# Mutating an antibody Fv against acyl carrier protein

The target was acyl carrier protein, a small helical protein that carries growing fatty acid chains.

Target sequence: MNREQIFALICAHLADELEVNPGAIRESTRFKEDLEADSLDLYTLVQELEDNCAVKISDEQAAKILTVGEAVEFVLANSAHVDRSQQPPARTSQGSDPE

Starting design: VH: EVQLQESGPSLVKPSQTLSLTCSVTGDSISRHYWSWIRKFPGNKLEYMGYISHDGDTSYHPSLKSRISITRDTSKNQHYLQLSSVTTEDTATYYCANYFDIYWGEGTLVTVSA VL: DIVLTQSPATLSVTPGDSVSLSCRASQSIGVNLHWYQQKSHESPRLLIKYYFIRASGIPSRFSGSGSGTDFTLSINSVETEDFGMYFCQQLVEDISTFGGGTKLEIK

Here is the predicted structure of the unmutated complex.
């Protein structure tokens, strides 16, 4: 499982649970501030990642995951299913957040 | 369990307004985004627009001047109106939820003089 | 506007064959590509969401791959019920677009 597949799983979950437009989701998207996710929404996301990505996420670790990109990076670093020989894409995604 | 059903006239004359109803059962329309999609002869699909759970709309740019999507939450229905139709509007019209998990059966509308 | 180009337009196969259907986007759409099947006299059915995730109830012989601009729907060992039209869809902006379709037909 690679970076884009992890991102796609998160987008699919968020679209299903929060009725948000997945095309507007970026790695910089904040769960709380941008998507208005509450504690239950974040809990279900963590369960989805644990179930699909073979990763364990403690409550302390989950509290540090504030953006979609941070969730992706956590899974990339800790999942037995992820091919860690691949390097993350270059950090050019900041141009996707016009205010 | 969620079902969508389109209804309306199957024949419309040029220059008239095409009006279709989508009836939804098994869920409340105020919880989701709802869309209209049409399939032209020759199997071309066109996404026409949607109405949000809050009642906001967005439409295909080529249709903006003649399309209206509305809803009645008390009837659990949403509606398509397309004004000034031509024979180029002949298509099978589908209602669906925005993420396209549930599609109606579709209704063929023919625009003919 | 984001244009999706599907190829081939028609694919003639014998049941049991494995096939790949192509969808190319005119600009990057990231992961936001979805695949639909439409059989004769039926409504479209979602097969694959977010380029690789099978929708609920879809057989494992269907799989998706690719990303960015180049996407593939693969059907391993085509069954007789698989014949029909296949469409790709992008949902990056509020108003999505569909590809022109690939017709999968019996040889």
């Amino acid at each position: 499982m690679n970076r884009e597949q992890i991102f796609a799983l998160i987008c699919a979950h968020l679209a299903d649970e929060l009725e948000v437009n997945p095309g507007a989701i970026r790695e910089s998207t904040r769960f709380k501030e941008d998507l208005e996710a509450d504690s239950l929404d974040l809990y279900t996301l963590v369960q989805e990642l644990e179930d699909n990505c073979a990763v364990k996420i403690s409550d302390e670790q989950a509290a540090k995951i504030l953006t979609v990109g941070e969730a992706v990076e956590f899974v990339l670093a800790n999942s037995a299913h992820v091919d860690r020989s691949q390097q993350p894409p270059a950090r050019t995604s900041q141009g996707s957040d016009p205010e | 369990e969620v079902q969508l059903q389109e209804s309306g006239p199957s024949l419309v004359k040029p220059s008239q307004t095409l009006s279709l109803t989508c009836s939804v059962t098994g869920d409340s329309i105020s919880r989701h985004y709802w869309s209209w999609i049409r399939k032209f002869p020759g199997n071309k699909l066109e996404y026409m627009g949607y109405i949000s759970h809050d009642g906001d709309t967005s439409y295909h740019p080529s249709l903006k001047s003649r399309i209206s999507i509305t809803r009645d939450t008390s009837k659990n229905q949403h509606y398509l109106q397309l004004s000034s139709v031509t024979t180029e509007d002949t298509a099978t019209y589908y209602c669906a939820n925005y993420f396209d998990i549930y599609w109606g059966e579709g209704t063929l509308v023919t625009v003919s003089a | 506007d984001i244009v999706l180009t599907q190829s081939p337009a028609t694919l003639s196969v014998t049941p049991g064959d494995s096939v790949s259907l192509s969808c190319r986007a005119s600009q990057s759409i990231g992961v936001n590509l979805h695949w639909y099947q439409q059989k004769s006299h039926e409504s479209p059915r979602l097969l694959i969401k977010y380029y690789f995730i099978r929708a609920s109830g879809i057989p494992s012989r269907f799989s998706g791959s690719g990303s960015g601009t180049d996407f593939t729907l693969s059907i391993n060992s085509v069954e007789t019920e698989d014949f029909g039209m296949y469409f790709c869809q992008q949902l990056v902006e509020d108003i999505s677009t569909f590809g022109g379709g690939t017709k999968l037909e019996i040889k």

All structures and binding effects here came from computation rather than experiment. Residues are numbered sequentially along each chain, not by an antibody scheme.

The starting Fv lay along the target's first helix and the loop after it. Light-chain Y50, Y51, F52 and I53, in CDR-L2, covered the helix from E4 to A12, with Y50 also reaching target P22. Light-chain V31 rested against target E4, F7 and A8. In the light-chain framework, K49 formed a salt bridge with target D16 and S67 hydrogen-bonded to E4. Heavy-chain F99 lay against target A15 and P22, and heavy-chain H32 hydrogen-bonded to E19.

## CDR-L3 and the helix face

Light-chain V92L, in CDR-L3, was expected to leave binding about the same. Valine had grazed target N21 and G23, and leucine grazed only G23, so the extra carbon found no new surface. The starting design remained the parent sequence.

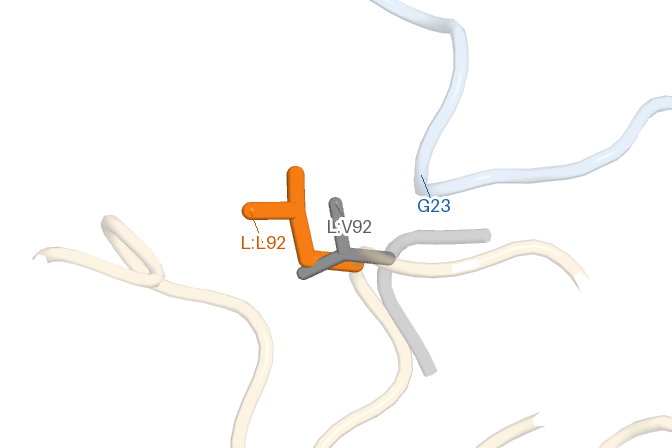
Light-chain V92L near target G23, with the old side chain gray, the new one orange and target residues blue. Here and below, any dashes link polar atoms that lie close in one sampled model; some don't hold up in repeat predictions, and the text doesn't count them.

The mutant combining heavy-chain F99H and light-chain Y51F was expected to be a stronger binder, and it became the parent sequence. In CDR-H3, histidine kept the contact with target A15 but lost P22. Light-chain Y51 had touched target E4 and hydrogen-bonded to the Q5 backbone, whereas phenylalanine lay across E4, Q5 and A8. Broader helix coverage or a more polar ring near the acidic loop may have helped, but the two effects could not be separated.

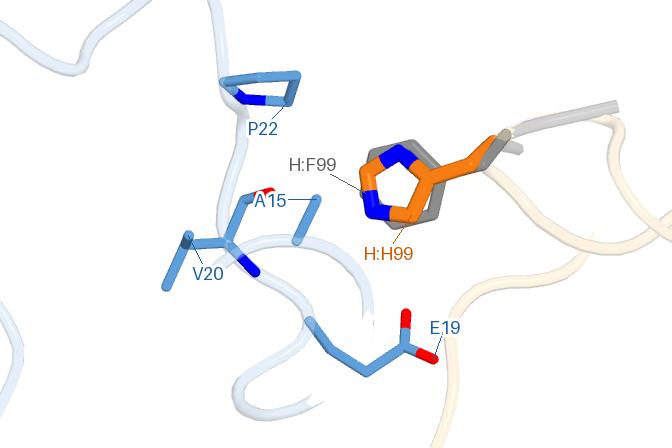
Heavy-chain F99H among target A15, E19, V20 and P22.

Light-chain Y50M, F52N and I53W together gave a mutant expected to be a much weaker binder. Y50 had covered target A8, C11, A12 and P22, while F52 and I53 shared A8 and L9. The mutant could not be placed reliably, so its contacts were unknown. Removing two aromatic rings and enlarging a neighbor probably spoiled the fit to this nonpolar patch.

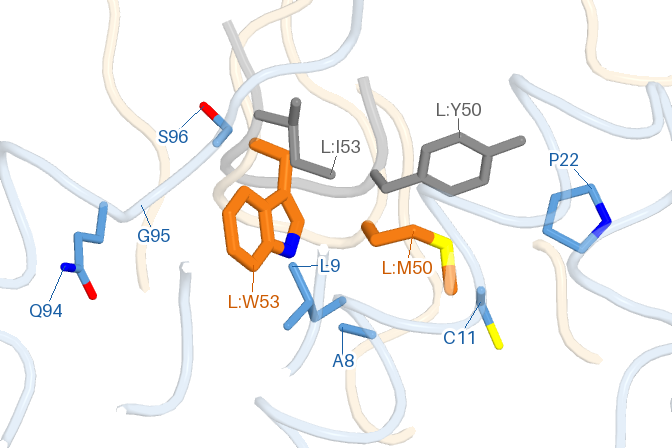
Light-chain Y50M and I53W with target residues including A8, L9, C11 and P22.

## The heavy-chain rim

Predicted binding hardly moved with heavy-chain R31S, in CDR-H1, and the parent sequence stayed. Arginine and serine both only brushed target E19, suggesting that the positive charge had contributed little.

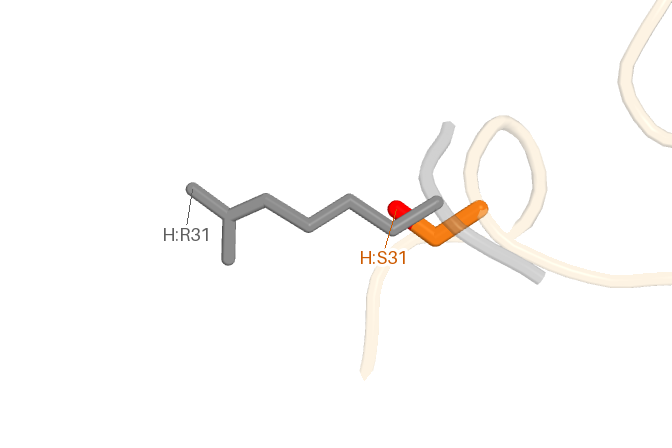
Heavy-chain R31S, with no target residue close enough to be drawn.

Heavy-chain Y98F, in CDR-H3, was likewise expected to bind about as well as the parent sequence and was not kept. Tyrosine had just reached target N21, while phenylalanine made no lasting contact. The hydroxyl seemed dispensable.

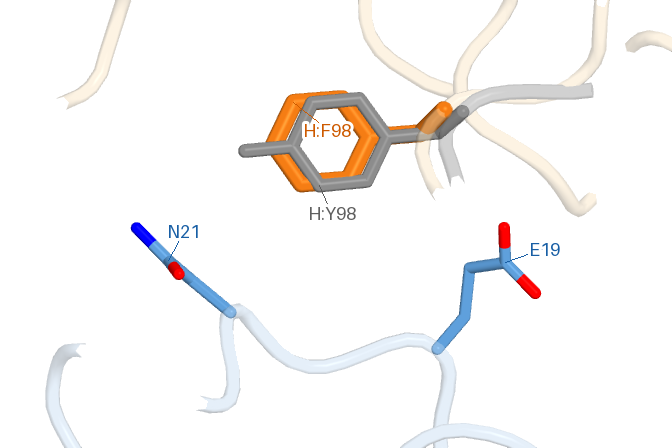
Heavy-chain Y98F near target E19 and N21.

## CDR-L2 along the helix

With light-chain Y50I alone, the Fv was expected to be a far weaker binder. Tyrosine had spanned target A8, C11, A12 and P22, and no dependable binding position emerged for the mutant. Small helix residues leave room for a broad ring, and the shorter, branched isoleucine probably could not fill it. Y50 was retained.

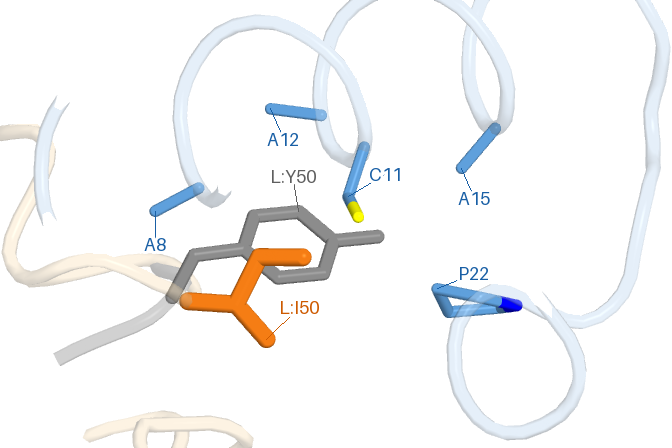
Light-chain Y50I laid onto the earlier design's pose, beside target A8, C11, A12, A15 and P22.

The light-chain F52Q and I53W mutant was also expected to be a much weaker binder, and was dropped. F52 had covered target Q5, A8 and L9, with I53 alongside on A8 and L9. The mutant's placement was uncertain even with Y50 intact. A polar amide over nonpolar surface, a crowded tryptophan, or both could have been responsible.

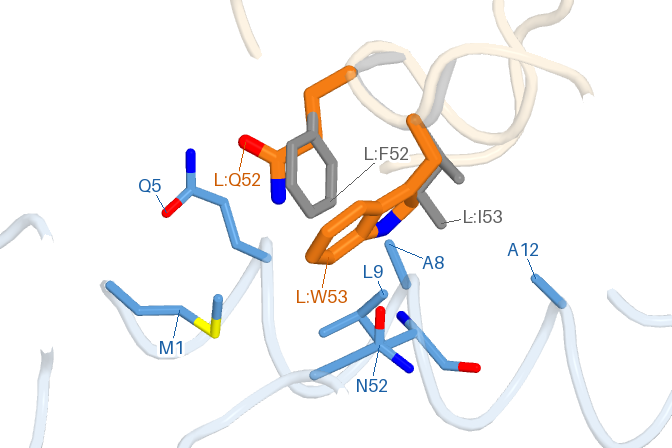
Light-chain F52Q and I53W laid onto the earlier design's pose, with target residues including Q5, A8, L9 and A12.

## Around the target loop and F7

Light-chain V92Y was expected to make the Fv a stronger binder. Where valine had skimmed target G23, tyrosine settled against G23 and R26 and hydrogen-bonded to R26. A ring can lie close to glycine, which has no side chain, and tyrosine apparently supplied the reach and polar tip that leucine lacked. This mutant became the parent sequence.

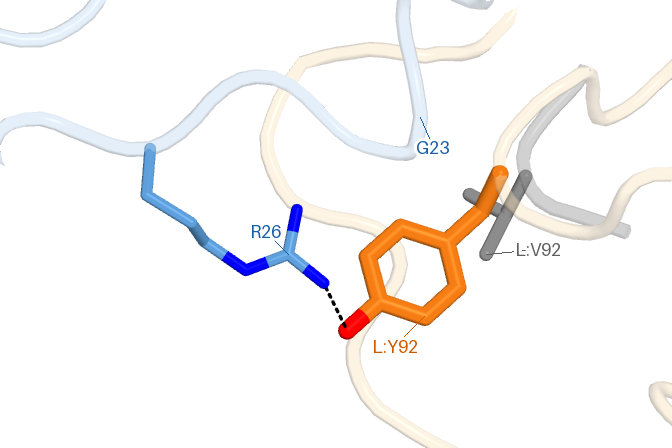
Light-chain V92Y beside target G23 and R26.

No appreciable change in binding was predicted for heavy-chain H53N, in CDR-H2. Histidine's faint contact with target E19 disappeared with asparagine, evidently at little cost. The parent sequence was unchanged.

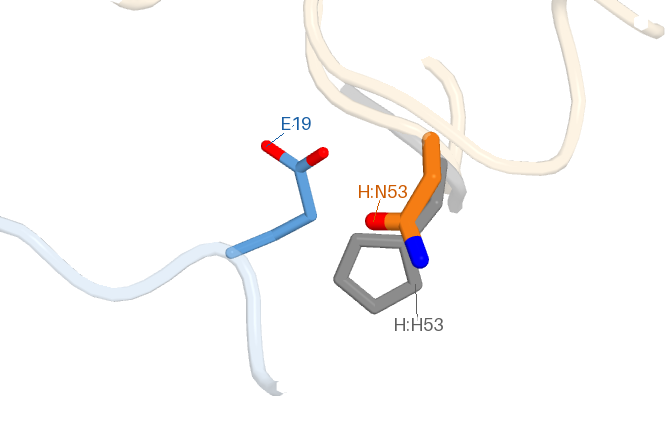
Heavy-chain H53N near target E19.

Light-chain V31I, in CDR-L1, was expected to be a weaker binder and was set aside. Isoleucine touched the same target residues as valine, E4, F7 and A8, but across the interface heavy-chain H32 lost both its hydrogen bond and its packing with E19. The added methyl group may have shifted the whole Fv in an already snug fit.

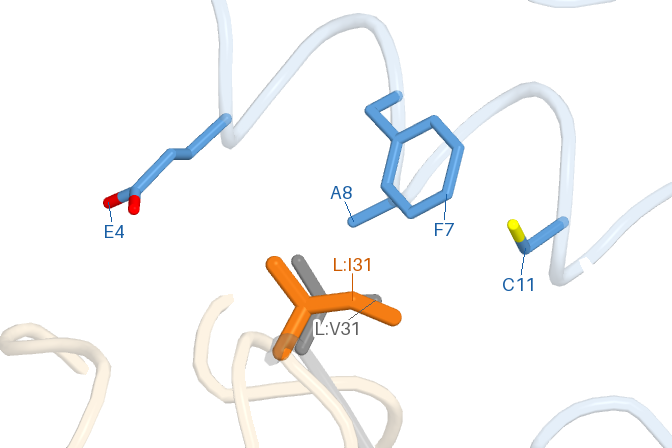
Light-chain V31I against target E4, F7, A8 and C11.

Pairing heavy-chain Y33T with light-chain Y92L left expected binding roughly level, so neither was carried forward. Leucine stayed against target G23 but gave up tyrosine's hydrogen bond and packing with R26. In CDR-H1, a glancing contact with target E19 became a backbone hydrogen bond. That gain might have offset the loss, though Y33T was not examined alone.

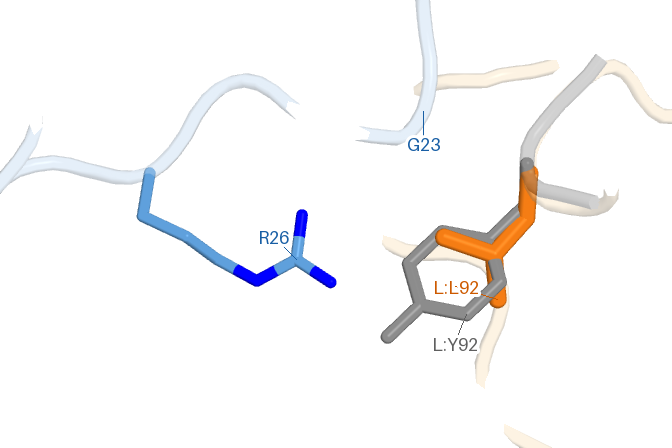
Light-chain Y92L beside target G23 and R26.

## Light-chain position 51 and nearby loops

The mutant with light-chain N32L and F51Y was expected to be neither a stronger nor a weaker binder, and the parent sequence stood. In CDR-L1, asparagine had skimmed target P22 and G23, while leucine made fuller nonpolar contact with P22. Tyrosine at 51 kept the contacts with target E4, Q5 and A8 and restored the hydrogen bond to the Q5 backbone. Either ring seemed acceptable there.

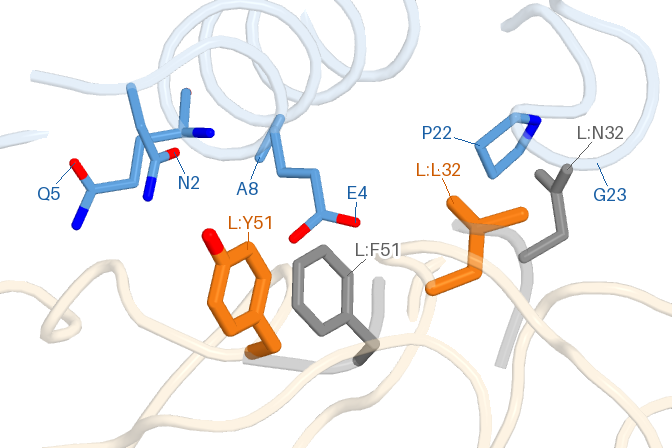
Light-chain N32L and F51Y with target residues including E4, Q5, A8, P22 and G23.

A far weaker binder was expected from light-chain F51I with L91Y, and the pair was discarded. Isoleucine lost the ring's hold on target E4, Q5 and A8. In CDR-L3, leucine had brushed target N21, P22 and G23, but tyrosine brushed only G23. Light-chain F52 traded target L9 for E4, and heavy-chain H32 no longer rested against E19. The interface had apparently slipped, through the missing ring, the added bulk, or both.

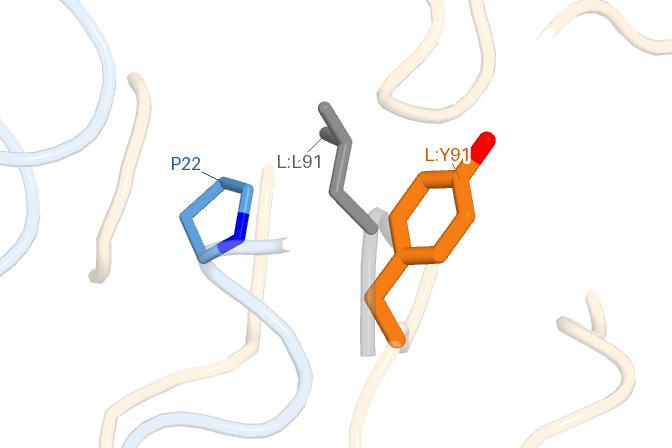
Light-chain L91Y near target P22.

Heavy-chain Y33F with light-chain V31M and F51P was expected to be a much weaker binder too, and was not adopted. Y33 had only grazed target E19, but V31 and F51 had together covered E4, Q5, F7 and A8. No reliable complex emerged to show new contacts. Plausibly, methionine crowded the site at 31, or proline removed a useful ring and distorted CDR-L2.

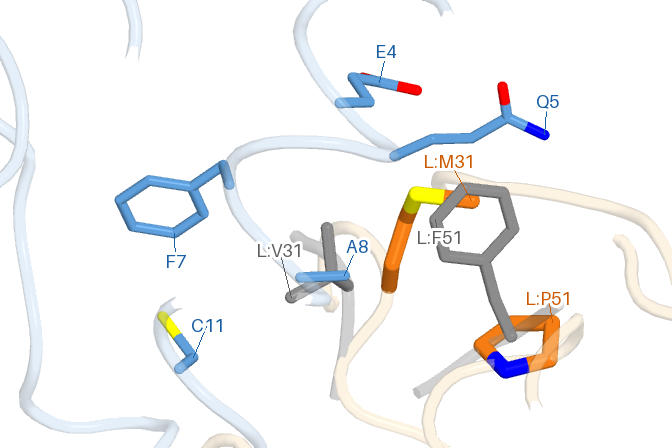
Light-chain V31M and F51P by target E4, Q5, F7, A8 and C11.

## CDR-H3 and the acidic edge

Heavy-chain Y98I was expected to bind much like the parent sequence, which stayed in place. Tyrosine had lightly touched target N21 and P22, and isoleucine held no steady contact. Even the ring appeared unnecessary here.

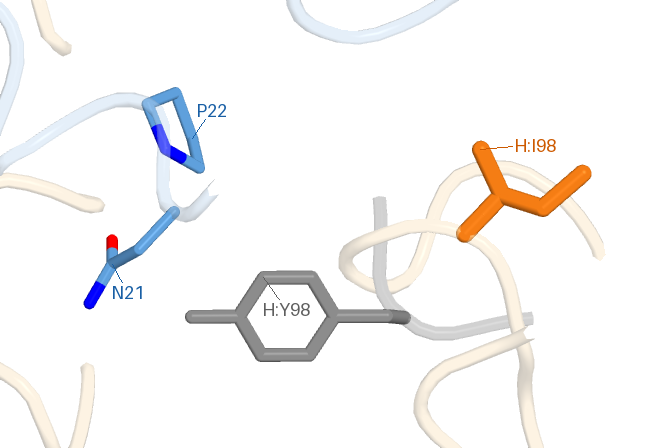
Heavy-chain Y98I near target N21 and P22.

Heavy-chain R31S, Y98R and I101F together were expected to give a stronger binder, and were carried forward. Serine at 31 still brushed target E19, arginine at 98 grazed N21 but no longer P22, and phenylalanine at 101 lost isoleucine's slight contact with D16. Heavy-chain D100 came close to target D16, an unfavorable pairing of like charges. These contacts did not explain the gain. R31S alone had been neutral earlier, so R98 might have helped through longer-range attraction to the acidic edge, or F101 by reshaping CDR-H3.

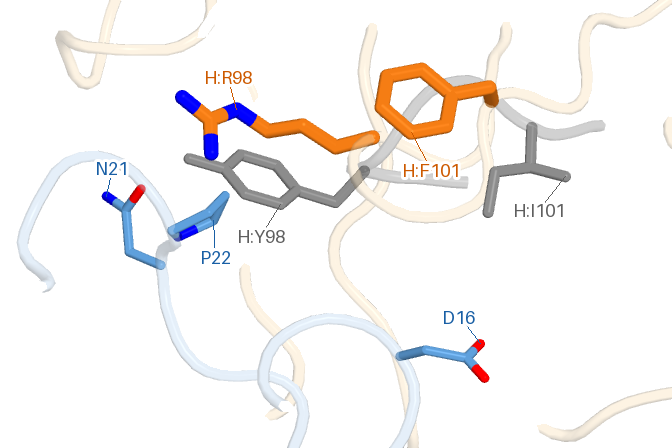
Heavy-chain Y98R and I101F near target D16, N21 and P22.

## The resulting design

That mutant was the best overall and was expected to be a far stronger binder than the start. It carried heavy-chain R31S, Y98R, F99H and I101F, and light-chain Y51F and V92Y.

Final sequence: VH: EVQLQESGPSLVKPSQTLSLTCSVTGDSISSHYWSWIRKFPGNKLEYMGYISHDGDTSYHPSLKSRISITRDTSKNQHYLQLSSVTTEDTATYYCANRHDFYWGEGTLVTVSA VL: DIVLTQSPATLSVTPGDSVSLSCRASQSIGVNLHWYQQKSHESPRLLIKYFFIRASGIPSRFSGSGSGTDFTLSINSVETEDFGMYFCQQLYEDISTFGGGTKLEIK

Its interface was predicted with confidence. Heavy-chain H32 and H99 both hydrogen-bonded to target E19, and H99 lay against P22. Light-chain D94 hydrogen-bonded to target N21, while the starting salt bridge from light-chain K49 no longer appeared.

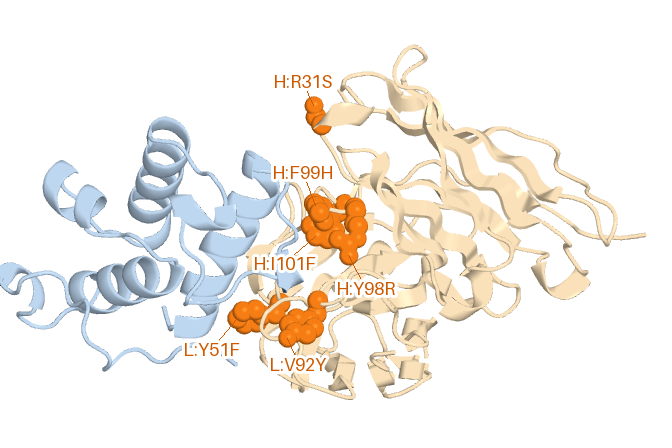
The whole final complex, with the target pale blue, the binder pale orange and side chains that differ from the start as orange spheres.

## What this target wants

The predictions favored a close-fitting, largely aromatic surface over the target's first helix, centered on A8. That meant light-chain Y50 reaching from the helix to P22, phenylalanine or tyrosine at 51, F52 and I53 over L9, and a compact V31 beside F7. The evidence was most direct for Y50 and V31, which were each mutated alone.

Beyond the helix, the models favored polar partners: heavy-chain histidines at 32 and 99 for target E19, and light-chain Y92 for R26, although leucine there was tolerated alongside heavy-chain Y33T. Heavy-chain positions 31, 53 and 98 accepted varied side chains.

The predictions argued against removing CDR-L2's aromatic rings or enlarging light-chain V31, and cast doubt on bulkier residues at light-chain 53 and 91, which were tried only in combinations. Heavy-chain D100, close to target D16 and E19, remained a possible source of repulsion whose replacement was untested.